Client: The target is 16S rRNA (Guanine(966)-N(2))-methyltransferase RsmD from Acholeplasmataceae: MRIITGKHKSRVLKTLKGPNTRPMMDRMKESVFNTIDSYIEGANVLDLFGGSGALSLEAISRGAKHSSISEINYEAYKVILENVQTLKEENNVTIYKMSYQKLLQVIKENEFKFDLVFVDPPYKLEVANLIIEELIKSGNLNDEAIIVSHYYKGTYPVLTQENLEVLKHNVMGTSEYIIYKYINQ

The starting minibinder is: SNAKFLRHLLGLLPEIIAEYRQASAGEKADYREDIAQLKADIKDLAEDVAEETGGTVPEEIKRL

The two are predicted to dock like this:
Amino acid sequence: MRIITGKHKSRVLKTLKGPNTRPMMDRMKESVFNTIDSYIEGANVLDLFGGSGALSLEAISRGAKHSSISEINYEAYKVILENVQTLKEENNVTIYKMSYQKLLQVIKENEFKFDLVFVDPPYKLEVANLIIEELIKSGNLNDEAIIVSHYYKGTYPVLTQENLEVLKHNVMGTSEYIIYKYINQ
Amino acid sequence: SNAKFLRHLLGLLPEIIAEYRQASAGEKADYREDIAQLKADIKDLAEDVAEETGGTVPEEIKRL
Repeated sequence: MRIITGKHKSRVLKTLKGPNTRPMMDRMKESVFNTIDSYIEGANVLDLFGGSGALSLEAISRGAKHSSISEINYEAYKVILENVQTLKEENNVTIYKMSYQKLLQVIKENEFKFDLVFVDPPYKLEVANLIIEELIKSGNLNDEAIIVSHYYKGTYPVLTQENLEVLKHNVMGTSEYIIYKYINQ
Repeated sequence: SNAKFLRHLLGLLPEIIAEYRQASAGEKADYREDIAQLKADIKDLAEDVAEETGGTVPEEIKRL
């Protein structure tokens, strides 16, 4: 997995290979980041299913201020840590070795707010829309925050709430992603 | 549930195979990767369902 652009352009990230992982394909990652590019500079990022840290580190490379990453799996956590250290981004990334549910509780209790959220759960977890709704309910999104959700085609309905604008909805083979903009009213 | 999601993925597989058959030569490699990954996920999910229900994985799924 390579960083596409920014201060770490072309750097290679360590990845975990797993039989049951479904990473965002490079073509899809390019499409997502092309869509959200103007929202990245200075962003406070939340990455609830860290994987290798690829999405967070791409955002950091493009000028995001900070990323909070949850990852419960110890081997995946070590991969994220190694990638962060290799890029010398320790001061701009906080890795929480905990479940996404625990990090959501920490976020709520401390009233943390985010500008860019990645919701890319393991395919067996049908939680993406519940997470988006919880972040809205708990007040953890800044106005105009961007939410990127990725899942198997047809897994979730598009959220149609008045406080969410759909910026992009795309299907690529078996993969579906949707990008929302949150509008605080 | 795992059983509901397994039915979803099983329904998706013939749709993606049909798309693969109509795809351009440049697109076929991506479809082959998608199909391989989807088959692997179906097998893994079927094992989970079998364990949860005390059943077995159907032979047609094992052959994917």

Consultant: Every structure and binding change here is a computational prediction, not a measurement.

Client: Is binding lost with E15→R + D44→P in the binder?

Consultant: Yes, predicted binding declines sharply. In helix 1, E15 only grazes target K153, while in helix 2, D44 hydrogen-bonds to target N20 and Y123 and forms a salt bridge with K124. The variant has no reliable pose. Proline removes that carboxylate and may disrupt the helix, though arginine could also contribute. The starting design remains our template.

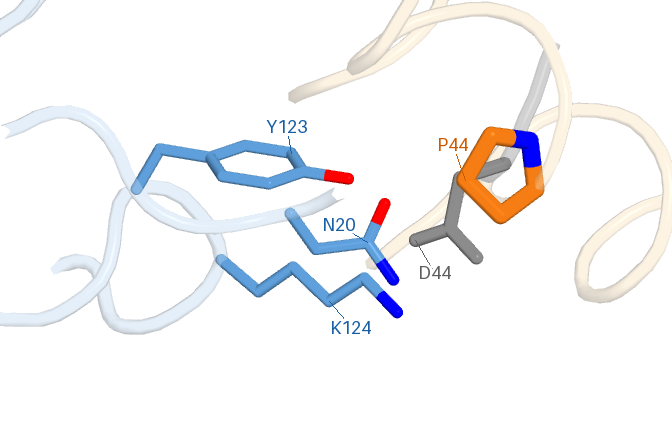
D44→P is overlaid on the earlier pose near target N20, Y123 and K124, with the old side chain gray, the new one orange and target residues blue. The close-ups each come from a single predicted structure, whose polar contacts are dashed; the description keeps to bonds found in a majority of the models.

Client: How would you describe the impact of H8→T + L9→V on binding?

Consultant: Strongly negative, the model predicts. In helix 1, H8 hydrogen-bonds to the backbone of target K153 and rests against G154, while L9 meets target Y152. No convincing arrangement emerges for the variant, perhaps because the shorter, beta-branched replacements reach less far and suit a helix poorly.

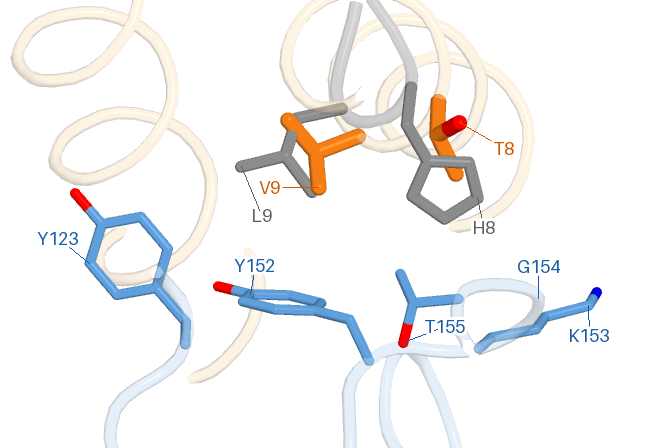
H8→T + L9→V is shown with target Y123, Y152, K153, G154 and T155.

Client: Does F5→Q + D34→E sacrifice binding strength?

Consultant: No, predicted strength improves, and this becomes the template. In helix 1, F5 simply lies against target Y123 and E126, whereas Q5 hydrogen-bonds to E126 and the Y123 backbone. In helix 2, E34 trades a salt bridge with target R22 for one with R27, touches M25, and bonds to the T174 side chain as well as its backbone. Either set of new polar contacts could explain the gain.

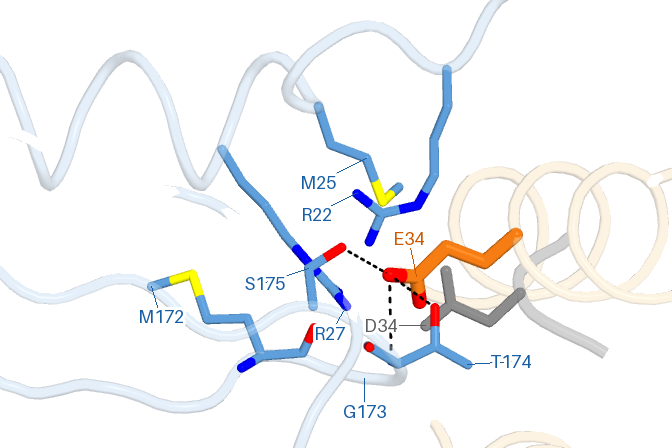
D34→E is shown with target R22, M25, R27 and T174.

Client: Hypothetically, would L12→A + L45→Y make this binder worse at binding the target or better?

Consultant: Much worse, by prediction. L12 in helix 1 covers target Y152 and K153, and L45 in helix 2 touches target Y123. The variant cannot be placed reliably. Alanine may leave a gap, and tyrosine may be too bulky.

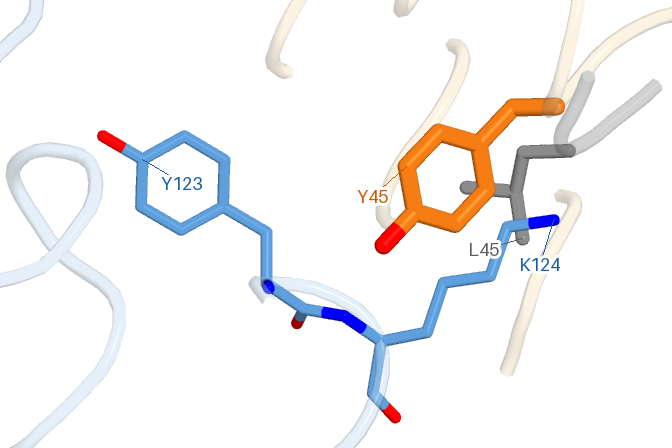
L45→Y appears beside target Y123 and K124.

Client: If the binder carried H8→P + I16→F, would its binding to the target get stronger?

Consultant: No, it is expected to weaken greatly instead. The template's H8 bonds to the backbone of target K153, and I16, further along helix 1, fits against target G173 and T174. With no dependable pose, I can only infer that proline distorts the helix or phenylalanine crowds that loop.

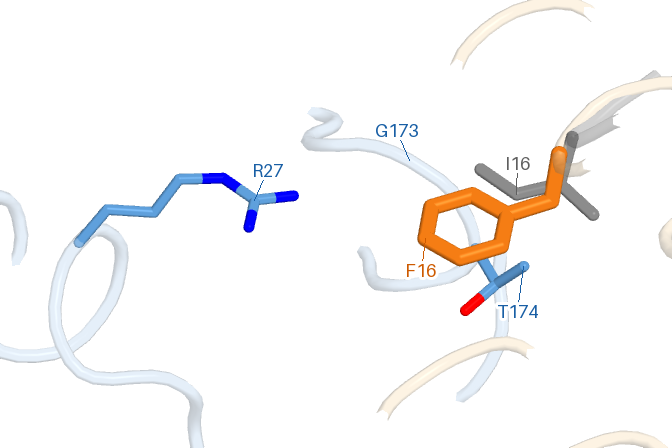
I16→F is shown with target R27, G173 and T174.

Client: Is binding lost with L12→A + E34→Q?

Consultant: Yes, modelled binding declines steeply. A12 gives up leucine's contacts with target Y152 and K153. Q34 still touches target M25 and hydrogen-bonds to T174, but the neutral amide loses the R27 salt bridge. Lost nonpolar contact, lost charge or both may be responsible.

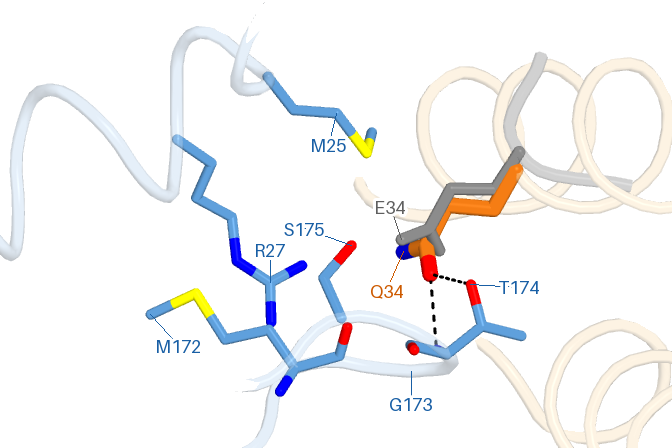
E34→Q appears among target M25, R27 and T174.

Client: How would you describe the impact of Q5→M + D30→E?

Consultant: Negligible, according to the prediction, so the template stays. M5 touches target E126 but loses glutamine's hydrogen bonds. In helix 2, D30 hardly reaches target M25 and R27, whereas the longer E30 contacts both, pairs with the R27 charge and bonds to the D26 backbone. A loss and a gain may be cancelling.

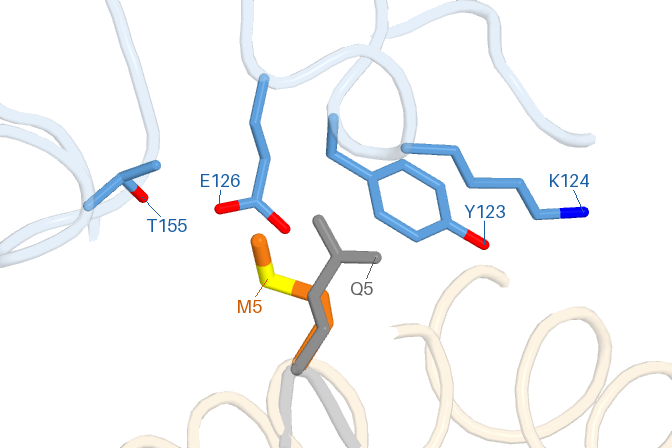
Q5→M is shown with target Y123, K124, E126 and T155.

Client: Does I16→R + E34→D sacrifice binding strength?

Consultant: Yes, predicted strength is sacrificed. R16 keeps contact with target G173 and T174 but brings a positive charge near R27. D34 retains hydrogen bonds to target T174, while its salt bridge shifts from R27 to R22. Target R27 thus loses a partner and gains a like-charged neighbor, a plausible cost.

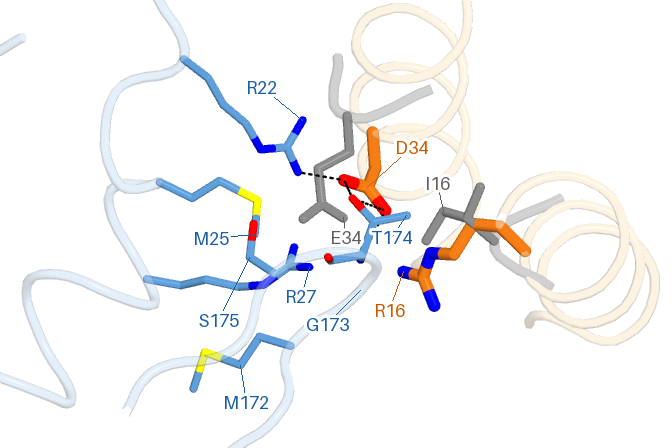
I16→R + E34→D appears with target R22, R27, G173 and T174.

Client: Would E34→N + L45→I make this binder worse or better?

Consultant: Neither, in the model, and the template is unchanged. N34 keeps the target M25 contact and T174 hydrogen bonds without bridging to R27. I45 touches target K124 as well as Y123 and adds a backbone hydrogen bond to Y123. Binder E27 also picks up a salt bridge with target R27, so the charge at position 34 seems dispensable when other contacts compensate.

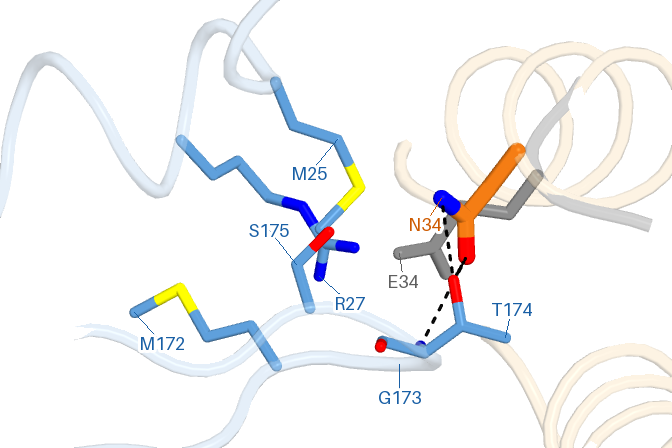
E34→N is shown with target M25, R27 and T174.

Client: If the binder carried E34→R + D41→S, would binding get stronger?

Consultant: No, computed binding weakens drastically, and no credible pose remains. Arginine reverses the charge facing target R27. D41 in helix 2 sits against target Y123 and Y152, hydrogen-bonding to Y152 and, through its own backbone, to Y123. Serine may be too short to fill that place.

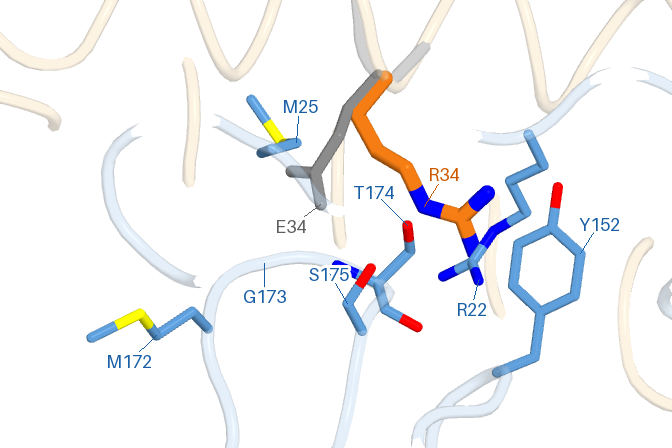
E34→R is overlaid on the earlier pose near target R22, M25, Y152 and T174.

Client: Is binding lost with D30→Q + E34→A?

Consultant: Yes, predicted binding declines. Q30 gains hydrogen bonds to target D26, but A34 loses glutamate's hold on target M25, R27 and T174. Binder E27 pairs with target R27, and binder E19 bonds to the target G173 backbone, apparently without making up the difference.

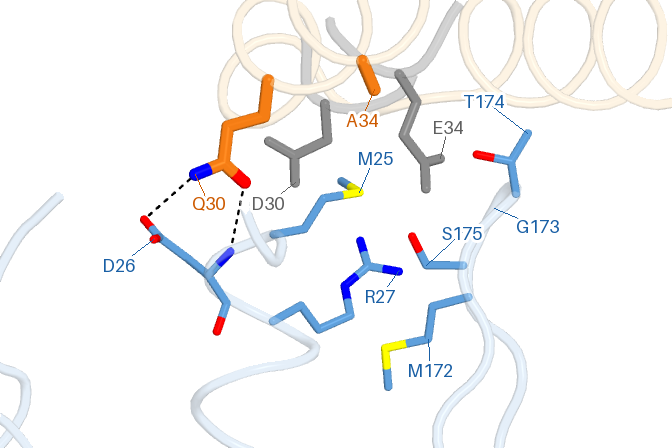
D30→Q + E34→A appears with target M25, D26, R27 and T174.

Client: How would you describe the impact of E15→D + E34→Y?

Consultant: Severely negative, the model suggests. In this template E15 forms a salt bridge with target K153, which the shorter aspartate may struggle to reach. Tyrosine may not fit where E34 bonds to target T174. Both are inferences, since the variant's placement is uncertain.

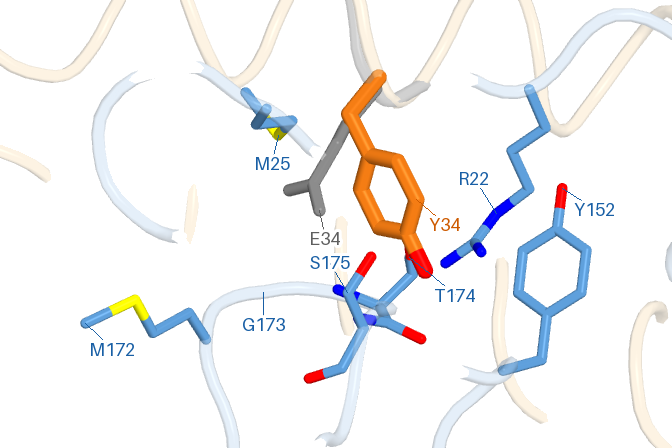
E34→Y is overlaid on the earlier pose near target R22, M25, Y152 and T174.

Client: Does E19→Q + Q37→F sacrifice binding strength?

Consultant: No, computed strength improves, and both replacements join the template. Position 19 in helix 1 only brushes target G173 before and after. In helix 2, Q37 touches target R22, whereas F37 spreads across target T21, R22 and P23. Binder L12 also reaches target T174. The ring's broad face against the loop is the likelier cause, though neither replacement is tested alone.

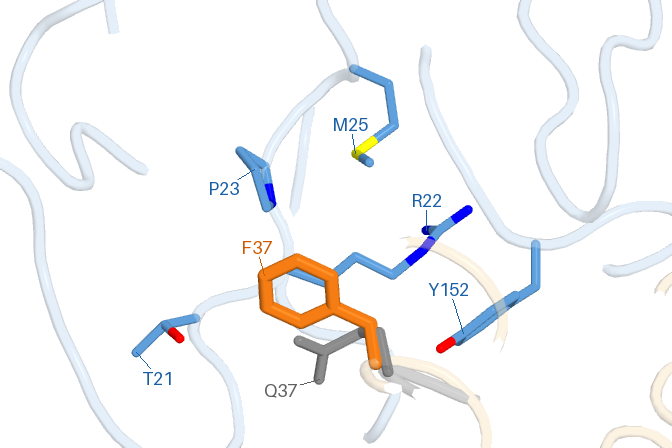
Q37→F is shown with target T21, R22, P23 and M25.

Client: Hypothetically, would E15→R + E34→A make binding worse or better?

Consultant: Far worse, by prediction, with no trustworthy pose. Arginine puts a positive charge where E15 pairs with target K153, and alanine removes the side chain that hydrogen-bonds to target T174. Each helix probably loses an attachment.

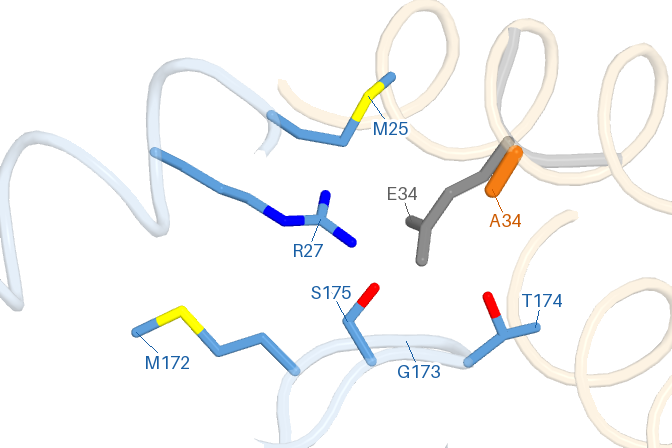
E34→A is overlaid on the earlier pose near target M25, G173 and T174.

Client: If the binder carried D30→E + D44→E, would binding get stronger?

Consultant: Yes, it is predicted to get stronger, making this the template. Both replacements keep the charge and add reach. E30 turns a glancing contact into packing against target M25, D26 and R27, hydrogen bonds to the D26 and R27 backbones, and an R27 salt bridge, despite the negative D26 nearby. E44 loses the target N20 hydrogen bond but keeps its Y123 bond and K124 salt bridge, and now lies along K124. Either or both may help.

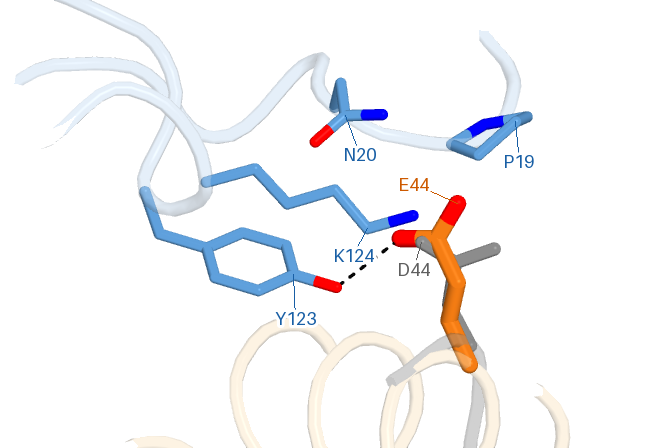
D44→E appears with target P19, N20, Y123 and K124.

Client: Is binding lost with H8→L + E34→W?

Consultant: Yes, expected binding falls a long way, and the model settles on no clear pose. Leucine cannot reproduce the H8 hydrogen bond to the target K153 backbone. Tryptophan is probably too large for the place E34 occupies among target M25, G173 and T174.

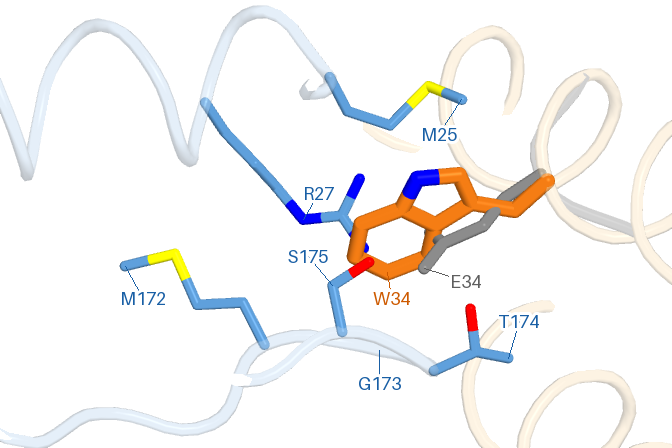
E34→W is overlaid on the earlier pose near target M25, R27, G173 and T174.

Client: How would you describe the impact of Q5→F + F37→H?

Consultant: Very negative, as modelled. F5 touches target Y123 and T155 but loses the hydrogen bonds to Y123 and E126. H37 leaves target P23 and M25, staying on R22 and bonding to the P19 and T21 backbones. Binder Y31 also loses contact with target R27. The new bonds seem a poor exchange for these losses.

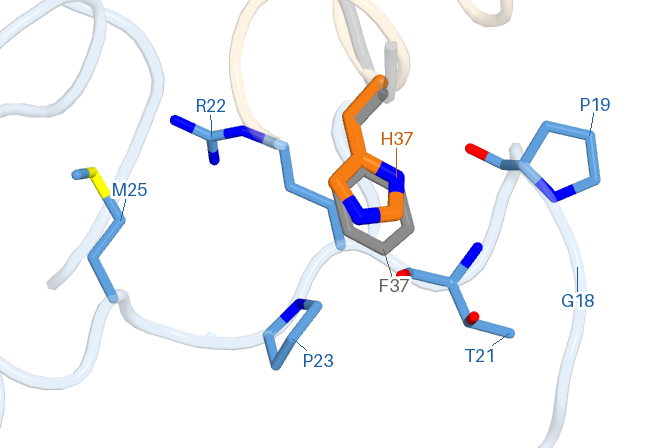
F37→H is shown with target P19, T21, R22, P23 and M25.

Client: Does E30→M + L38→I sacrifice binding strength?

Consultant: Yes, predicted strength drops. M30 still touches target R27 but has none of glutamate's polar bonds, and binder Y31 loses that same arginine. I38 in helix 2 keeps leucine's contact with target Y152 and adds T174, so position 30 is the more plausible cause.

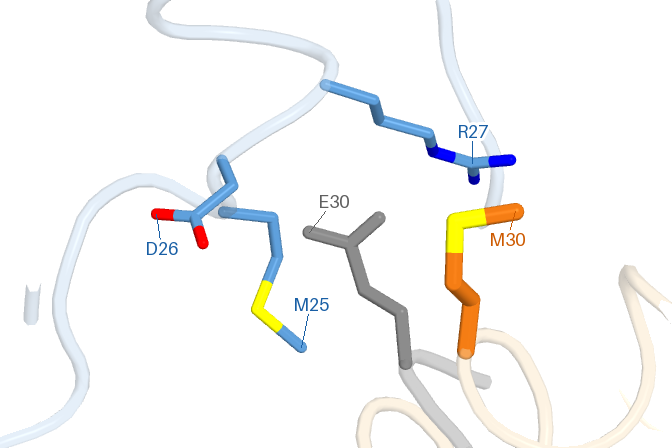
E30→M appears beside target M25, D26 and R27.

Client: Which design comes out best overall?

Consultant: The template carrying F5→Q + E19→Q + D30→E + D34→E + Q37→F + D44→E. It is predicted to bind far better than the start, with a confidently modelled interface. Its sequence is: SNAKQLRHLLGLLPEIIAQYRQASAGEKAEYREEIAFLKADIKELAEDVAEETGGTVPEEIKRL

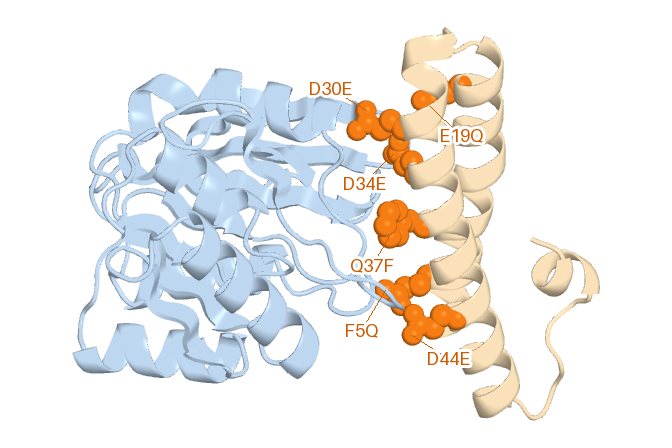
The whole final complex shows the target in pale blue and the binder in pale orange, with side chains that differ from the start as orange spheres.

Client: What does this target want from a binder?

Consultant: The predictions favor acidic side chains on helix 2 facing the target's basic residues: E30 and E34 at target R27, and E44 and D48 at target K124. Position 34 appears to need a modestly sized polar side chain that hydrogen-bonds to target T174. Glutamate serves, as does asparagine alongside I45. They also favor phenylalanine at 37 over target R22, P23 and M25, with D41 and leucines 9, 12, 38 and 45 around target Y123 and Y152. On helix 1, Q5 supplies hydrogen bonds to target Y123 and E126, while H8 and E15 hold target K153.

Because the replacements come in pairs, individual preferences remain inferences. Still, the predictions argue against proline within the helices, shrinking L12, phenylalanine at 5, arginine near target R27 or K153, and alanine or a bulky aromatic at 34.